How does a small protein grip a surface where aromatic rings lie among loop backbone groups and charged side chains? It has to cover the greasy parts without leaving polar groups unpaired. That is the problem posed by this site on the putative ribosomal N-acetyltransferase YdaF from Streptococcus. Every structure and binding effect described here is computed, not measured.

The target sequence: MNIWTKLAMFSFFETDRLYLRPFFFSDSKDFHEIASNPENLQFIFPSQASPEESQYALANYFMKAPLGVWAICDKKTEKMIGSIKFEKLDEIKKEAELGYFLRKDSWSKGFMTEVVKKLCQLSFGEFGLKQLSIITHLENEASQRVALKSGFRLIRQFKGSDRYTKKMRDYLEFHFVKGEINE

The starting minibinder, 93 residues long: MEKTAKELREEFKEIAEELGPDSLEGRFLKIGVGKNPEELVLNFPAIKLFLNQKMEKIPKGSKMYKRMRRFLKELEKVFKKELQTKEFRRYFR

Co-folded model of the target and the binder:
Amino acid sequence: MNIWTKLAMFSFFETDRLYLRPFFFSDSKDFHEIASNPENLQFIFPSQASPEESQYALANYFMKAPLGVWAICDKKTEKMIGSIKFEKLDEIKKEAELGYFLRKDSWSKGFMTEVVKKLCQLSFGEFGLKQLSIITHLENEASQRVALKSGFRLIRQFKGSDRYTKKMRDYLEFHFVKGEINE
Amino acid sequence: MEKTAKELREEFKEIAEELGPDSLEGRFLKIGVGKNPEELVLNFPAIKLFLNQKMEKIPKGSKMYKRMRRFLKELEKVFKKELQTKEFRRYFR
Repeated sequence: MNIWTKLAMFSFFETDRLYLRPFFFSDSKDFHEIASNPENLQFIFPSQASPEESQYALANYFMKAPLGVWAICDKKTEKMIGSIKFEKLDEIKKEAELGYFLRKDSWSKGFMTEVVKKLCQLSFGEFGLKQLSIITHLENEASQRVALKSGFRLIRQFKGSDRYTKKMRDYLEFHFVKGEINE
Repeated sequence: MEKTAKELREEFKEIAEELGPDSLEGRFLKIGVGKNPEELVLNFPAIKLFLNQKMEKIPKGSKMYKRMRRFLKELEKVFKKELQTKEFRRYFR
């Protein structure tokens, strides 16, 4: 069974406090609340000024190709509060890069760590991946803490072009290799 | 006869009710119905994943399996047709 079939089988899963599922168009309101505030996504992608821009981004980048793309929903409030996805998936090397965001008022509750740990378990146990990576800006301390608390190890610091601004930025690269124990 | 998005939305509501609104997936089906027929059609990629997952757990000869398969085929036709419209291209280029 190939990785794409496995991703389809796990399009819906849960953690203790969260649901993980494909995006639906009705997520556009919650998505716009996140995407229109630059504090939520300053290291991820440009803020969306209008609901129409948010609807386009949601449909085209999150809904159109849903495999390996999850909405993160709070079980308590039933709001969509963020996303996690495979940014780069290498079927030959069995490696993937994680990308994620969470609305700022949901930070510091361990939510993204909870999600990343679950997705690591699925990645190694179900998807047949051997390694995951997280690449984040040097200034993005929240994402660095998520990586470390989830069991990723810092591998290197490097300079690269920001995807959206095209400016050179410092990045940190974290890896989690199957079979490593990081508590 | 071609089914409309409105007819498909009503059919999807019936399928969702029969799958059980109490399940984790049942709660997400309410969201997939959308607030109008256009939103149901926009949700096709997610609905397809959900229903294909459910179809793997039921007999291929059953009424429900055949109903889900037919529903997905009809919804896919509407989704592909709508992708050619000016309205949908602003979402899916």

Each variant makes substitutions in the baseline, the best binder so far, and they carry forward only if it improves on that baseline.

What happens with F28L and N43V? Binder F28 rests against target F12, Y19 and R21, while N43 touches target F24 and hydrogen-bonds to the backbone of F25.

Prediction: The variant is expected to bind far worse. No reliable complex emerges. Valine cannot make asparagine's side-chain hydrogen bond, which may contribute.

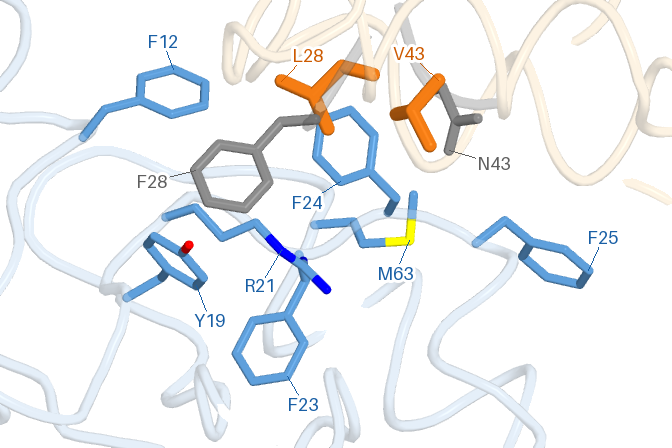
F28L and N43V overlaid on the baseline pose near target F12, Y19, F24 and F25, with old side chains gray, new ones orange and target residues blue. In every panel, a dashed line is a polar contact in that particular model; the text follows the consensus of the predictions, so the two can differ.

What about A46V with F92R? Binder A46, in helix 3, sits against target P22 and F24, and loop residue F92 against target A59 and K64.

Prediction: The predicted effect is strongly negative, and the binder's placement is uncertain. Crowding by valine and an unwelcome charge near target K64 are both plausible causes.

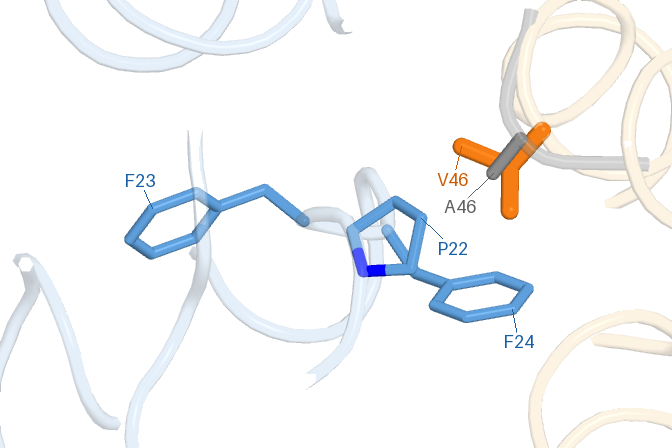
A46V beside target P22, F23 and F24.

Binder E39 and L42 both meet target F25 from helix 3. How do E39Y and L42K fare?

Prediction: They come out far behind in the prediction, without a dependable binding position. Lysine may cover an aromatic ring less well than leucine, though the tyrosine could also be responsible.

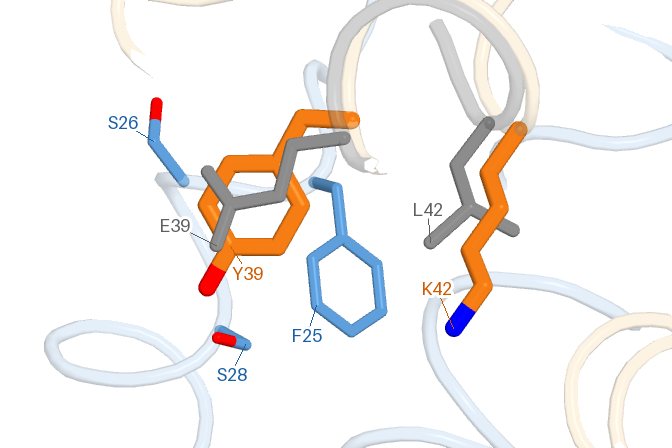
E39Y and L42K overlaid on the baseline pose near target F25 and S26.

What do I31T and R90Y do, given that binder I31 contacts target F24 and R90 only grazes target Y56?

Prediction: They are predicted to weaken binding. T31 still meets target F24 and Y90 settles against target Y56, but binder contacts with target Y19, F25 and P66 drop away as others form, perhaps an unfavorable exchange.

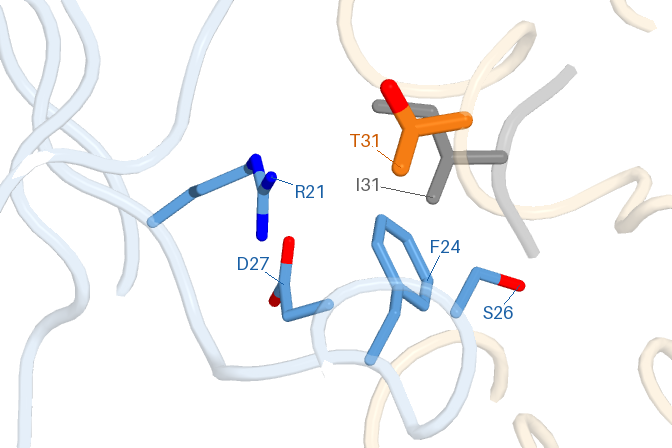
I31T near target R21, F24 and D27.

Neither binder F12, in helix 1, nor E56, in helix 3, consistently touches the target. What follows from F12L and E56F?

Prediction: This variant is predicted to bind better and becomes the baseline. F56 now lies against target M9, while L12 stays off the interface. A ring against methionine's nonpolar side chain plausibly helps, but neither substitution is tested alone.

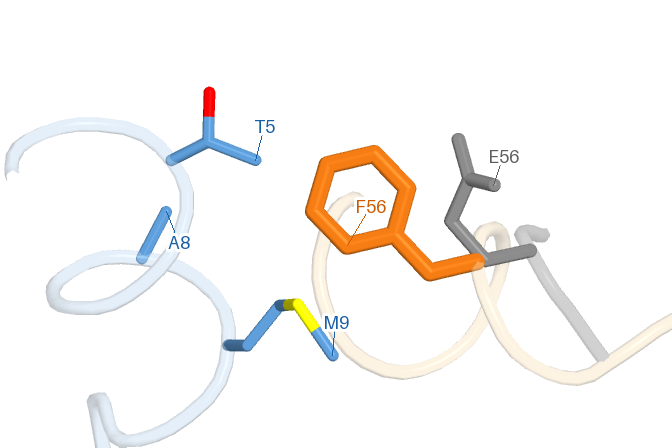
E56F with target T5, A8 and M9.

How about R27F, F28A, N43I and R93L? Binder R27 forms a salt bridge with target E78, and F28 and N43 have their original partners. Binder R93 touches target Y56 and makes backbone hydrogen bonds to N60 and K64.

Prediction: Binding is predicted to weaken sharply, leaving no trustworthy structure. Losing several polar side chains and a ring together may simply remove too much.

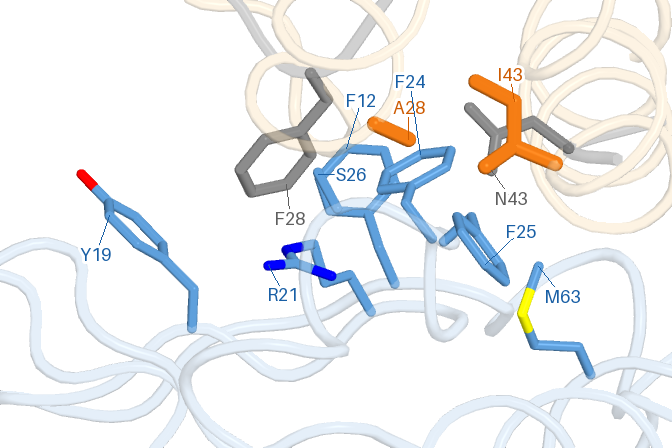
F28A and N43I overlaid on the baseline pose near target F12, Y19, F24 and F25.

Where do I31E, P45L, K60R and F79L lead? Binder I31 touches target F24, P45 touches target M63 and P66, and the other two have no regular partner.

Prediction: The variant comes out behind in the prediction. E31 gains a salt bridge with target R21 but approaches target D27, whose like charge may offset it. L45 contacts target K64 and P66.

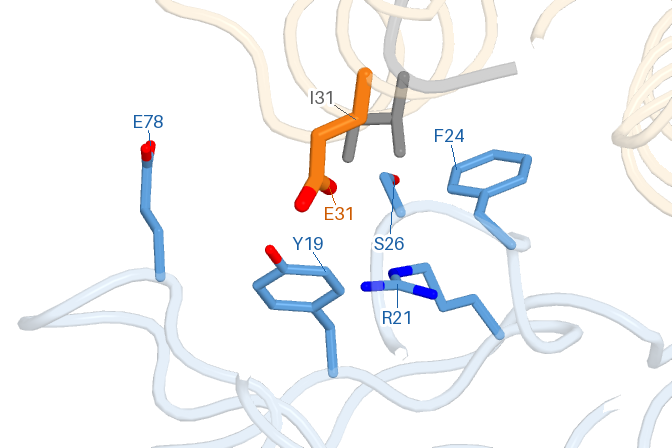
I31E near target R21, F24 and S26.

And K6E, I31K, L49A and Y91F? Binder K6 lies off the interface, I31 meets target F24, L49 covers target S11, P22, P66 and L67, and Y91 meets target F25 and Q55.

Prediction: The predicted effect is positive, so all four enter the baseline. K31 keeps target F24 despite the like charge of R21 nearby, A49 merely brushes the target, and F91 keeps target F25. Helix 2 gains contacts with target F12 and E78, so the smaller alanine may let the binder settle differently.

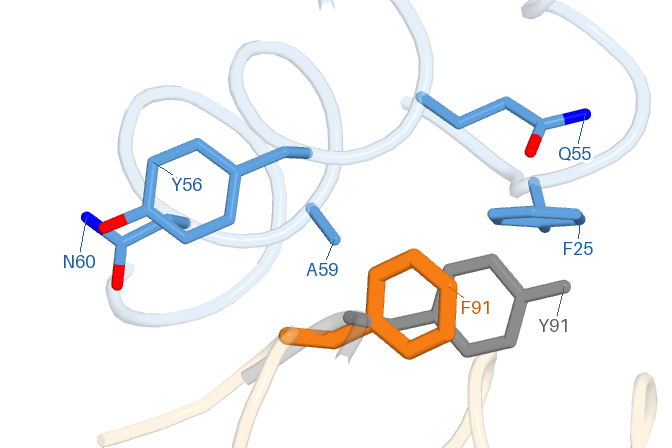
Y91F beside target F25 and Q55.

What comes of R27Y, F28Y, A46K and Q53V? Binder R27 pairs with target E78, F28 touches target F12, R21, P22 and F24, and A46 also meets F24. Binder Q53 hydrogen-bonds to the target backbone at M9, S11 and F12.

Prediction: This combination is predicted to bind much worse. The binder relocates, with Y28 at target R156 and Q157, K46 at target L138, and V53 at target L148 and L154. Lysine may not fit alanine's space at the original site.

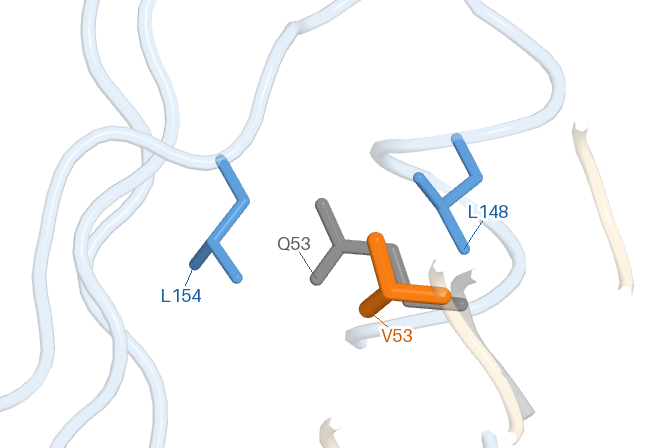
Q53V near target L148 and L154, with the baseline binder overlaid on the variant's pose.

Suppose Q53V comes with F28T instead, replacing the same backbone-bonding glutamine and the ring that spans target F12 to F24. What then?

Prediction: Computed binding is essentially unchanged, and the baseline stands. T28 touches only target R21, while V53 lies against target S11 and F12. The contacts do not explain this tolerance, but neither old side chain appears indispensable here.

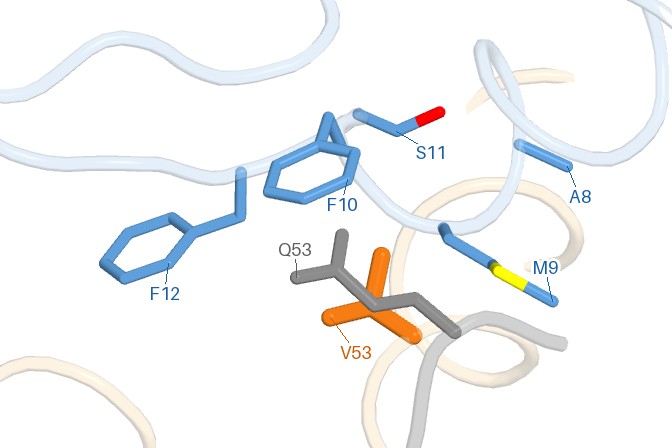
Q53V alongside target M9, S11 and F12.

What is the effect of L24S, E25W, P45V and F92E? Binder L24 touches target F12, E14, Y19 and E78. Binder E25 meets target F12, P45 target P66, and F92 target A59 and K64.

Prediction: The variant falls far behind in the prediction. W25 and V45 keep their partners, but S24 retains only target F12 and Y19, and E92 loses steady contact. Reduced nonpolar coverage is a likely contributor.

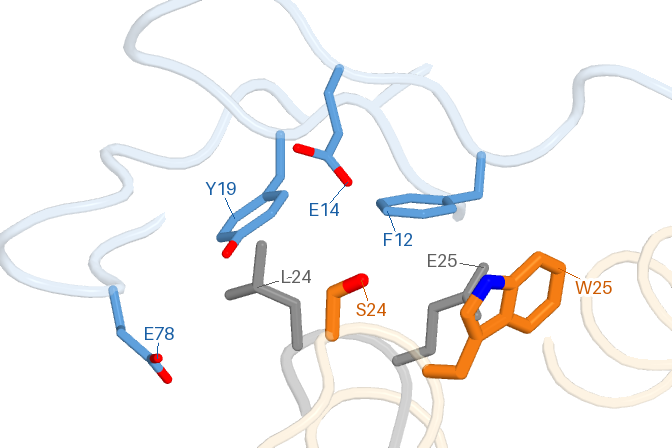
L24S and E25W with target F12, E14, Y19 and E78.

Binder I50 would replace a ring touching target F12, and binder F91 rests on target F25. How do F50I and F91Y perform?

Prediction: They are predicted to strengthen binding and join the baseline. I50 reaches target F12, P22 and F24, Y91 regains target Q55, and binder R27 and A49 gain hydrogen bonds to target Y19 and S11. The branched side chain may fit better among the rings, though credit cannot be divided.

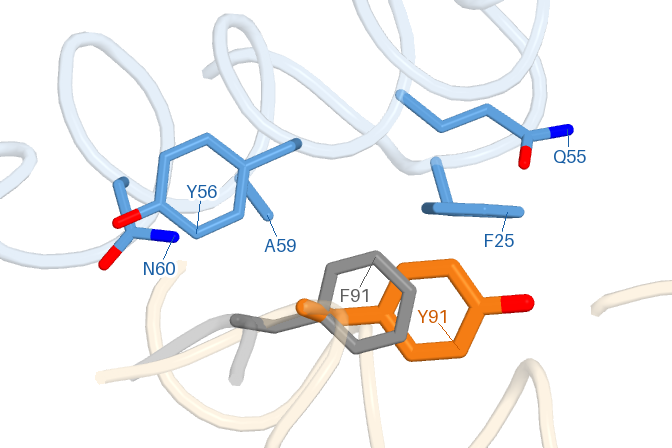
F91Y beside target F25 and Q55.

What about F28E, Q53N, F56Q and F92Y? Binder F28 contacts target F12, Y19, R21 and F24, and Q53 bonds to target M9, S11 and F12. Binder F56 covers target T5, A8 and M9, and F92 meets target A59 and K64.

Prediction: The predicted effect is heavily negative, despite a salt bridge from E28 to target R21. E28 also nears the like-charged target E78, N53 bonds only to target M9, and Q56 hardly reaches it. Y92 keeps its partners. Repulsion and lost coverage may add up.

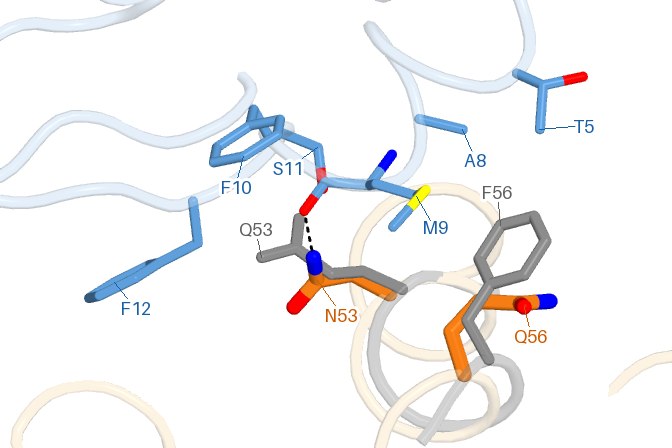
Q53N and F56Q near target T5, A8, M9 and S11.

What if N43I and R93L come by themselves? Binder N43 engages target F24 and the F25 backbone, and R93 engages target Y56, N60 and K64.

Prediction: The pair is predicted to bind far worse, with no credible arrangement of the complex. Every variant replacing N43 ends this way, suggesting that its hydrogen bond matters, although it never changes alone.

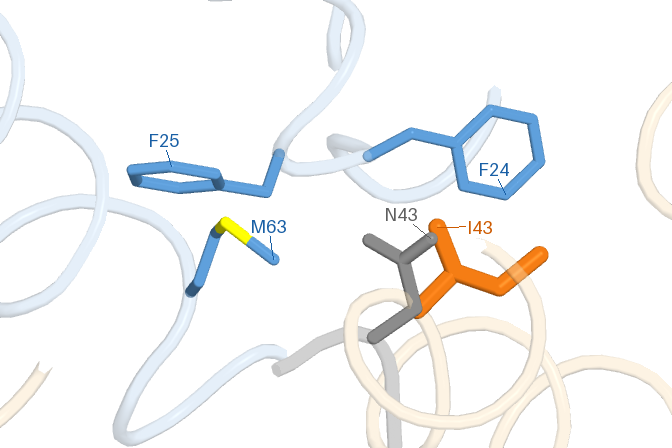
N43I with target F24, F25 and M63.

How do A46M and I50V compare, when binder A46 touches target F24 and I50 touches target F12, P22 and F24?

Prediction: They come out behind in the prediction. M46 adds contact with target P22, while V50 loses target F24. Bulk at position 46 apparently does not make up for reach at position 50.

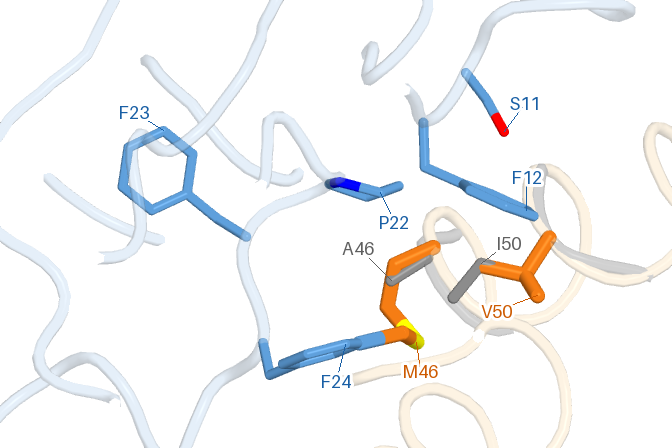
A46M and I50V near target F12, P22 and F24.

The best design carries K6E, F12L, I31K, L49A, F50I and E56F. Its interface is modelled with confidence, and it is predicted to bind far better than the start.

Its sequence: MEKTAEELREELKEIAEELGPDSLEGRFLKKGVGKNPEELVLNFPAIKAILNQKMFKIPKGSKMYKRMRRFLKELEKVFKKELQTKEFRRYFR

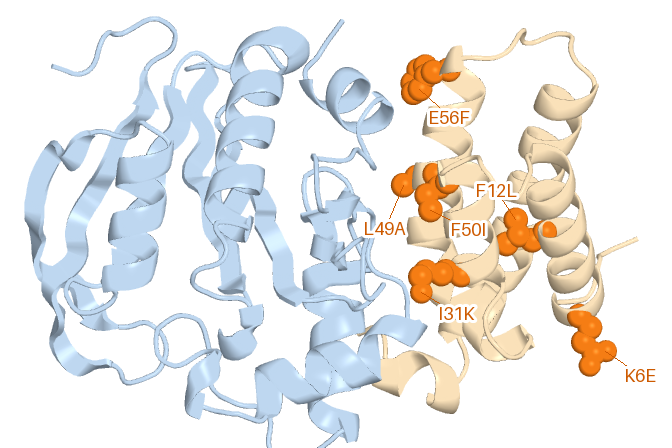
The final complex, with the target pale blue, the binder pale orange and side chains that differ from the start as orange spheres.

So what does this target want? The predictions favor an interface built around binder helix 3: nonpolar L42 on target F25, N43 bonding to that residue's backbone, small alanines at 46 and 49, isoleucine at 50 against target F12, P22 and F24, and a ring at 56 against target M9. Binder L24 and the tail of Y91, F92 and R93 cover the flanks. Binder F28 and Q53 make broad contacts, yet tolerate joint replacement by threonine and valine.

Because substitutions come in groups, each preference is an inference. The predictions disfavor variants that remove N43, enlarge A46, put charge at binder positions 42 or 92, or gain a salt bridge to target R21 by placing glutamate near target D27 or E78.